The target was a Crp/Fnr family transcriptional regulator from Pseudomonadota.

Target sequence: MPTDESRLLELFNELNEADRHALIRYAEFLAGRPVAGLPQPQAAAPAEPVLPETPKPIPRPESESVIKAVKRLSESYYMLDKNKLLNETSPLVTEHVMYGKAAEEVIDRLETVFEEHYQAYLERWS

Starting minibinder sequence: SGSSEEEEERRARQERVEREVERELRRAHRMFKRLERFIEDLERQGIISRRLARMMFRTADRMKREVMKQLLLYLLNSQ

In silico complex, binder last:
Amino acid sequence: MPTDESRLLELFNELNEADRHALIRYAEFLAGRPVAGLPQPQAAAPAEPVLPETPKPIPRPESESVIKAVKRLSESYYMLDKNKLLNETSPLVTEHVMYGKAAEEVIDRLETVFEEHYQAYLERWS
Amino acid sequence: SGSSEEEEERRARQERVEREVERELRRAHRMFKRLERFIEDLERQGIISRRLARMMFRTADRMKREVMKQLLLYLLNSQ
């Protein structure tokens, strides 16, 4: 009976280059290693303002990609905590990118998410 | 004025980041599609059990979510 290592090497040698790379990335993930190749952001905490900030008025274009919409809304609502927004925006973007949901539907939902977070931000000042 | 030039540079940086994120999302989508087909092929060939294949699919789903979160965090923190 061939060992698991021996069997894996035989299959690996039969894969094309793209599939070899996919297998290695998956194995790295199972081994608990970070996913290679992604840029790592860094952030500093800014001082809080004295009065609540208002969104920048950036009009929604007639047509835009979901990525452009996320960036536009983030620019409009620059005062909001990006990490908290990510918990709700990431699944919405995934619906578009991975599962084919229409861009316009996802953008409508994204606008609602940002507006709801902004209302919560305003409640801190009441 | 210098204010106009700074704004143009900021816009250029933002567009570069947007293009980078879009490119990386397409690459990730292709990678995950290939990975999932690979898992299916391993199961079809009898190399892995149905139970192991399901575990590998769940791990792939966690990886999709993590990659998406990291790319969006990069996008949101870029200025």

All complexes described here were modelled, and every binding outcome is a prediction rather than a measurement.

## Mutant 1

M63Q replaced a methionine in the binder's second helix that lay against target Phe29 and Val35. The modelled interaction was essentially unchanged, and the starting design was retained. The glutamine touched only Phe29 and the binder shifted, with gains and losses elsewhere that may have balanced out.

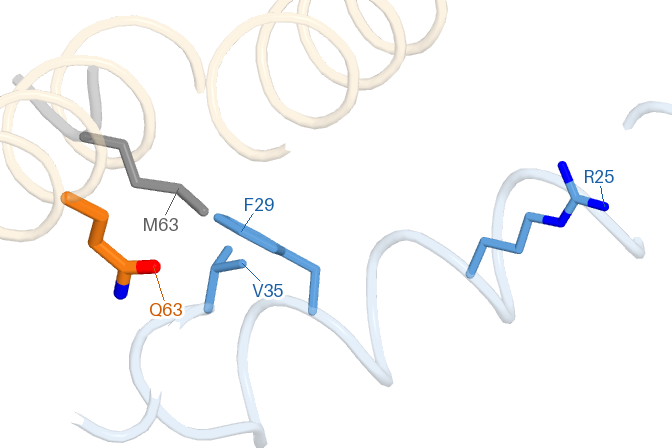
M63Q beside target Arg25, Phe29 and Val35, with the old side chain gray, the new one orange and target residues blue. Dashes in these pictures mark polar contacts in a single prediction; the text goes by what most predictions agree on, which may be fewer bonds.

## Mutant 2

In R34D+M68I+L72P+L73Y, the original binder residues had contacted target Ala18 (Arg34); Ser90, Val93, Thr94 and Val97 (Met68); Leu86, Ser90 and Val93 (Leu72); and Pro41 and Leu86 (Leu73). This mutant was expected to be a far weaker binder and was discarded. It could not be placed reliably on the target. Proline probably disrupted the second helix, although no change was tested alone.

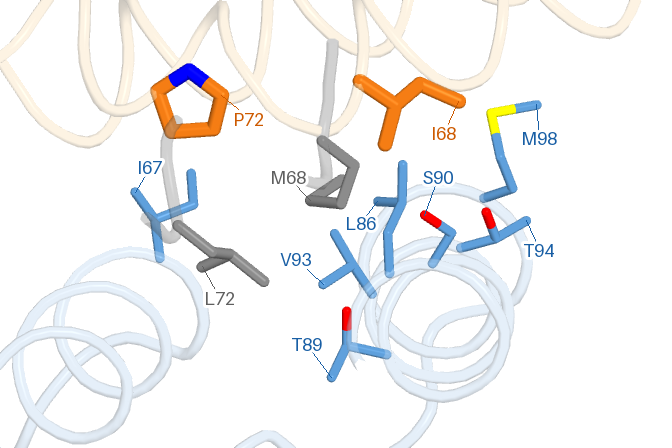
M68I and L72P with target Ile67, Leu86, Thr89, Ser90, Val93, Thr94 and Met98.

## Mutant 3

H29R changed a first-helix histidine that rested on target Met98. The modelled interaction became much stronger, making this the best design so far. The arginine only grazed target Val97 and Met98, which hardly explains the effect. Polar contacts gained elsewhere may have contributed: a salt bridge from binder Glu18 to target Lys71, and a hydrogen bond from binder Asp61 to target Tyr99.

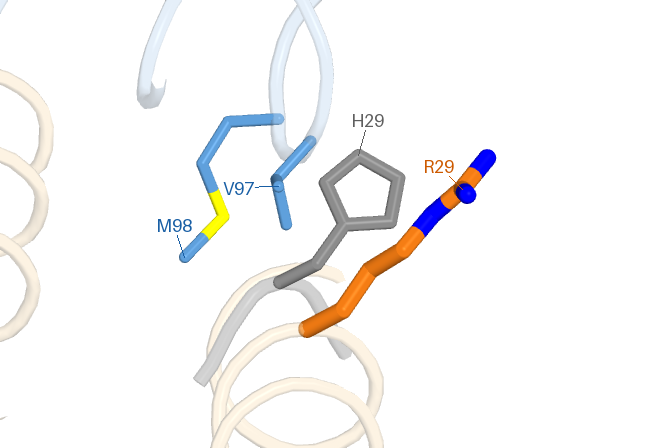
H29R beside target Val97 and Met98.

## Mutant 4

I48M altered a binder loop residue with no persistent target contact. Predicted binding stayed level, and the change was not kept. The methionine also stayed clear of the target, and contacts lost elsewhere with target Arg25 and Tyr26 apparently mattered little.

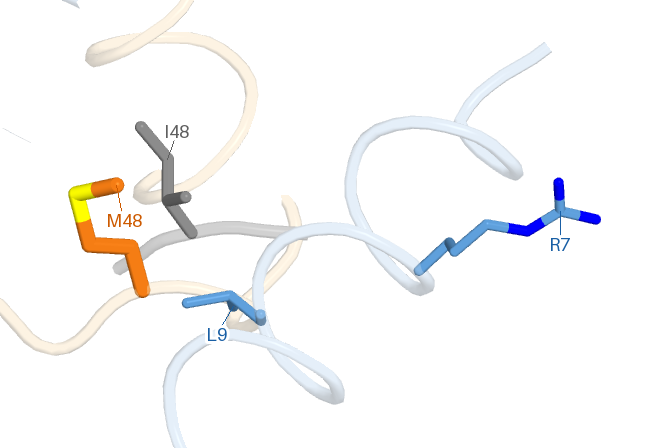
I48M with target Arg7 and Leu9.

## Mutant 5

L25M exchanged a first-helix leucine that sat against target Ile67 and Val97. The mutant was expected to be a stronger binder and became the best design so far. Methionine kept both contacts and also reached target Val93, suggesting that its longer, flexible side chain filled this hydrophobic patch better. Binder Leu72 also gained contact with target Val70.

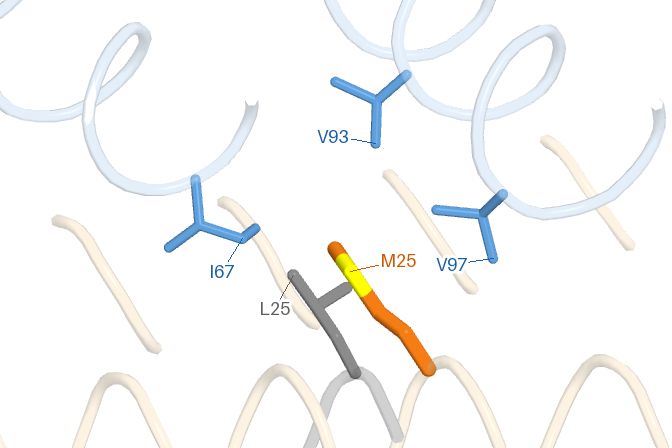
L25M among target Ile67, Val93 and Val97.

## Mutant 6

R13H replaced a first-helix arginine that did not engage the target. The modelled interaction was about as strong as before, so the best design so far stood. Histidine formed no lasting contact either, consistent with a position outside the interface.

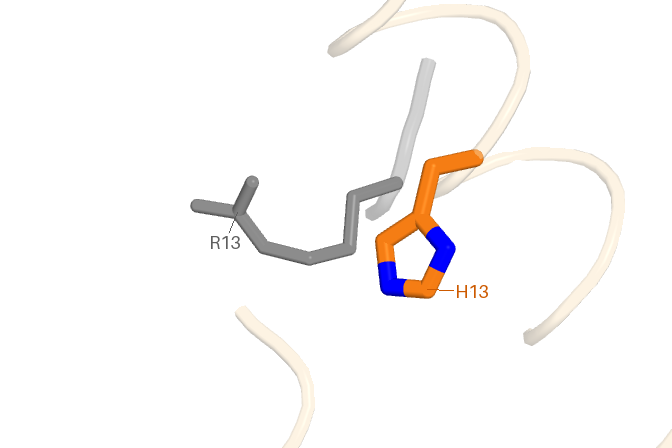
R13H, with no target residue near enough to be drawn.

## Mutant 7

A60V enlarged a second-helix alanine that had no regular partner on the target. No clear difference in binding was predicted, and the change was dropped. Valine reached target Tyr26, but binder Arg65 and Lys69 lost backbone hydrogen bonds with target Ser90, possibly offsetting the added packing.

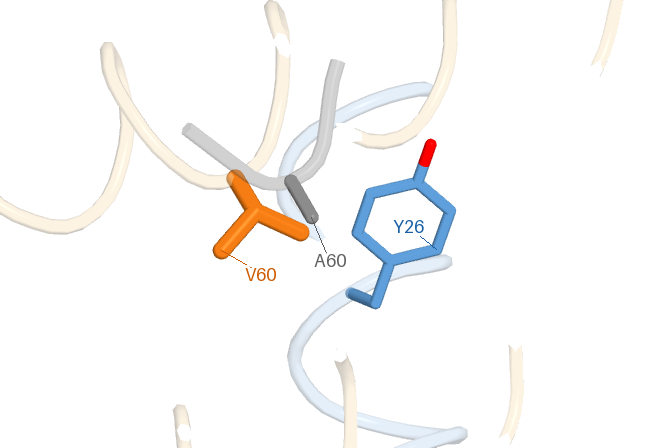
A60V beside target Tyr26.

## Mutant 8

R65K changed a second-helix arginine that touched target Pro91 and Thr94 and shared a backbone hydrogen bond with Ser90. The mutant was expected to bind comparably and was not adopted. Lysine preserved the positive charge, the hydrogen bond and the Thr94 contact, so losing Pro91 seemed to cost little.

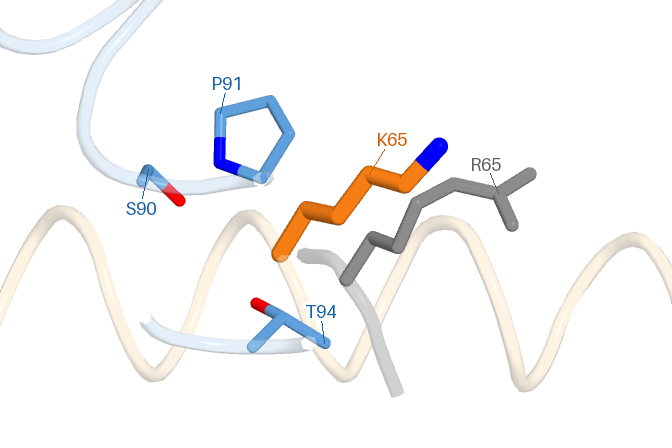
R65K with target Ser90, Pro91 and Thr94.

## Mutant 9

M55A shortened a second-helix methionine that lacked consistent target contact. The modelled interaction held steady, and the change was left out. The binder moved, but alanine likewise found no partner, suggesting that this side chain contributed little.

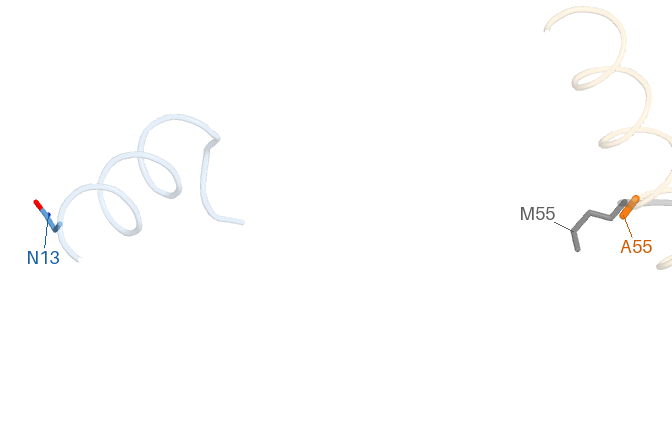
M55A with target Asn13.

## Mutant 10

R13H+M68I+L76F+Q79M combined changes across the binder. Arg13 and the loop residue Gln79 had no stable target contacts. In the second helix, Met68 lay on target Thr94 and Val97, while Leu76 only brushed target Val70, Lys71, Ser74 and Leu86.

The modelled interaction grew stronger, and all four changes entered the best design so far. In a shifted pose, binder Ile68 covered target Val93, Thr94, Val97 and Met98. Binder Phe76 settled against target Val70, Lys82 and Leu86, and binder Met79 reached target Lys71 and Ser74. Broader nonpolar packing was the likely reason, though no single change could be credited. His13 remained uninvolved, and R13H alone had been neutral.

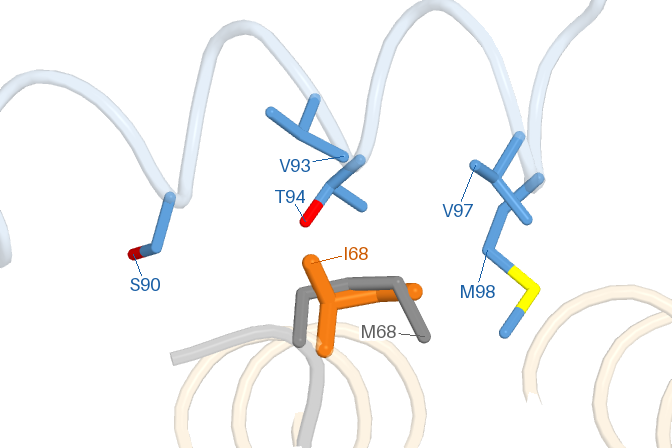
M68I with target Ser90, Val93, Thr94, Val97 and Met98.

## Mutant 11

K64R replaced a second-helix lysine that leaned on target Met98 and Tyr99. This was expected to be a weaker binder and was set aside. Arginine retained both contacts and added a hydrogen bond to Tyr99, so the contacts did not explain the decline.

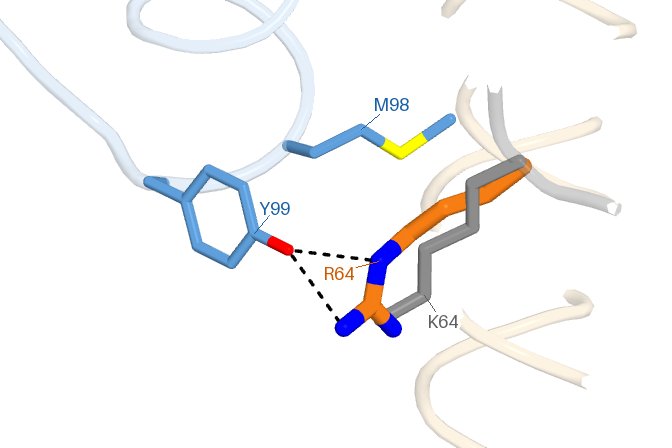
K64R beside target Met98 and Tyr99, with the old binder overlaid on the new pose.

## Mutant 12

I68Y substituted the binder isoleucine lying across target Val93, Thr94, Val97 and Met98. The modelled interaction became far weaker, and isoleucine was retained. Tyrosine missed Val93, the binder shifted, and binder Lys64 and Lys69 lost contact with target Tyr99 and Ser90, respectively. The rigid ring was probably too bulky for a site that had accommodated methionine and isoleucine.

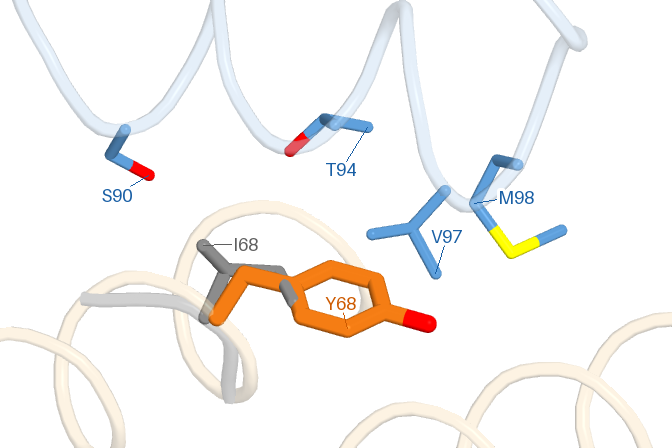
I68Y with target Ser90, Thr94, Val97 and Met98, with the old binder overlaid on the new pose.

## Mutant 13

E15G removed a first-helix side chain that only skimmed target Lys71. Predicted binding was much the same, and the change was not carried forward. Glycine remained in marginal contact with Lys71, implying that this glutamate's charge added little.

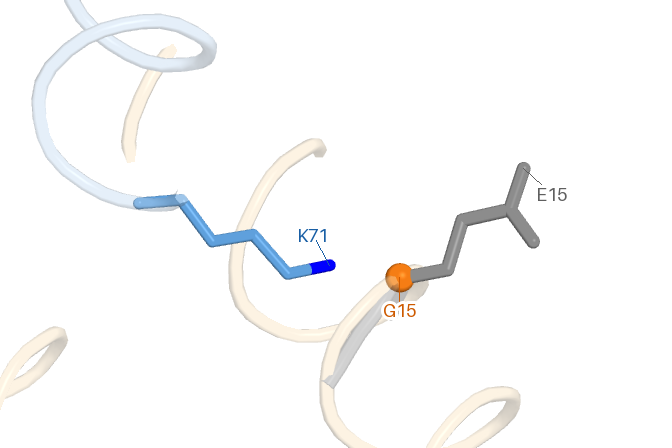
E15G near target Lys71, with the old binder overlaid on the new pose.

## Mutant 14

K69L changed a second-helix lysine that touched target Leu86 and Ser90. The mutant was expected to be neither a stronger nor a weaker binder, and lysine stayed. Leucine kept the same partners despite a shift in pose, suggesting that the position served through its hydrocarbon chain rather than its charge.

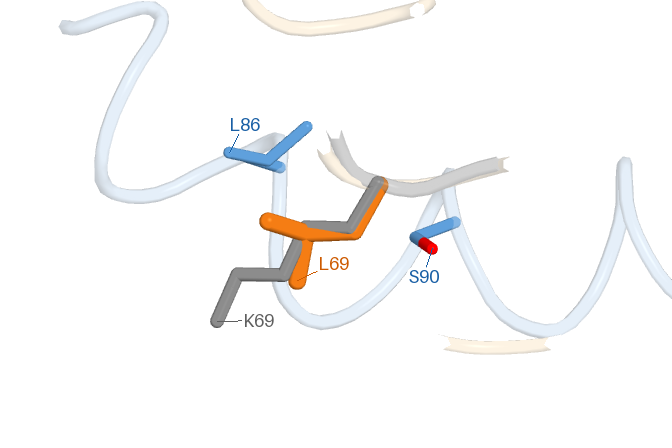
K69L beside target Leu86 and Ser90, with the old binder overlaid on the new pose.

## Mutant 15

In E18L+K64F+R65L+F76L, binder Glu18 had formed salt bridges with target Lys68 and Lys71. Binder Lys64 had contacted target Met98 and Tyr99, binder Arg65 had grazed target Thr94, and binder Phe76 had rested on target Val70, Lys82 and Leu86.

The modelled interaction weakened, and the mutant was discarded. Binder Leu18 touched target Ile67 and Lys68 but could not form salt bridges. Binder Phe64 traded target Tyr99 for Thr94, binder Leu65 met target Ser90 and Pro91, and binder Leu76 fell short of target Val70. Binder Ile68 also lost target Thr94, Val97 and Met98. Lost charge pairing and central packing plausibly outweighed the new contacts, but the changes could not be separated.

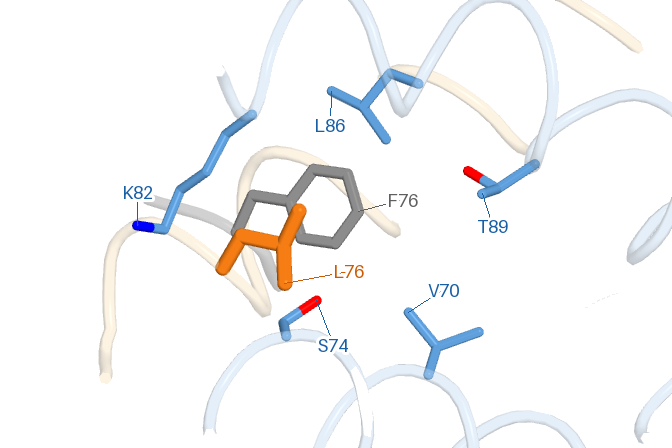
F76L with target Val70, Ser74, Lys82, Leu86 and Thr89.

## Mutant 16

Q14E placed a negative charge on a first-helix position at the fringe of target Lys71. The modelled interaction showed no real change, and glutamine was kept. In a shifted pose, the glutamate made a backbone hydrogen bond with Lys71 but no salt bridge, perhaps explaining why the charge brought no gain.

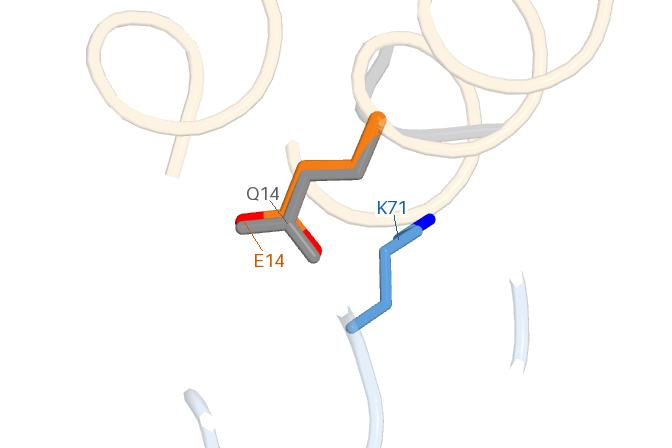
Q14E near target Lys71, with the old binder overlaid on the new pose.

## Mutant 17

E15K+E22K+D61Y+L75K altered both binder helices. Glu15 had skimmed target Lys71, and Leu75 had brushed target Ile67 and Val70. Binder Glu22 had touched target Ile67 and hydrogen-bonded to Ser65, while binder Asp61 had hydrogen-bonded to target Tyr99.

This was expected to be a much weaker binder and was not kept. Binder Lys15 made no lasting contact, binder Lys22 and Lys75 touched target Ile67, and binder Tyr61 lay against target Tyr99. Both original hydrogen bonds vanished, the pose shifted, and binder Glu18 lost its salt bridges. Repulsion from target Lys68 and Lys71 was a plausible cause, though no change was isolated.

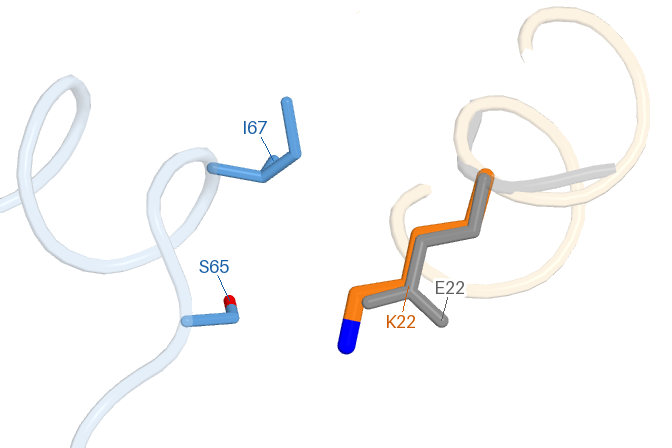
E22K beside target Ser65 and Ile67.

## Final design

The best design overall was mutant 10, carrying R13H+L25M+H29R+M68I+L76F+Q79M. It was expected to be a far stronger binder than the starting design, and its interface was modelled with confidence.

Final sequence: SGSSEEEEERRAHQERVEREVEREMRRARRMFKRLERFIEDLERQGIISRRLARMMFRTADRMKREVIKQLLLYLFNSM

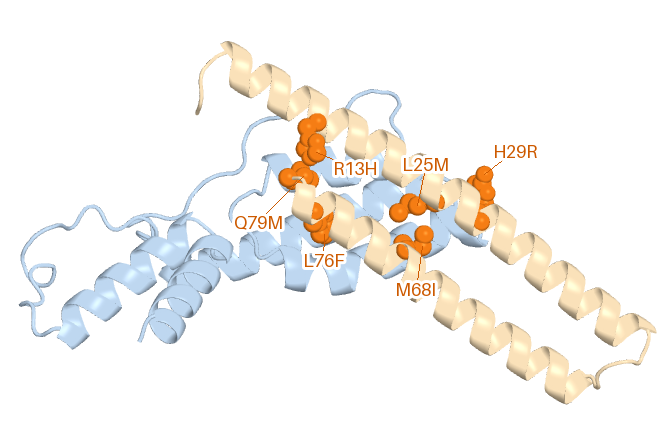
The final complex, with the target pale blue, the binder pale orange and side chains differing from the start shown as orange spheres.

## What the predictions favored

The predictions favored well-fitted nonpolar side chains against the target's helices. Binder Met25 and Ile68 covered the patch around target Val93 and Val97, with binder Val21 on target Ile67 and binder Phe32 on target Met98. Binder Leu72, Leu73 and Phe76 gathered around target Leu86, and binder Met79 extended the interface to target Lys71 and Ser74. Binder position 69 accepted lysine or leucine.

Around this core, the models favored an acidic binder residue at 18 facing target Lys68 and Lys71, and hydrogen bonds from binder Glu22 and Asp61 to target Ser65 and Tyr99, though these were changed only in combinations. Arginine was strongly preferred to histidine at binder position 29, and lysine to arginine at 64, both for unclear reasons.

The predictions argued against tyrosine at binder position 68 and, less directly, against proline within the second helix, loss of the acidic contacts, and added positive charge near target Lys68 and Lys71.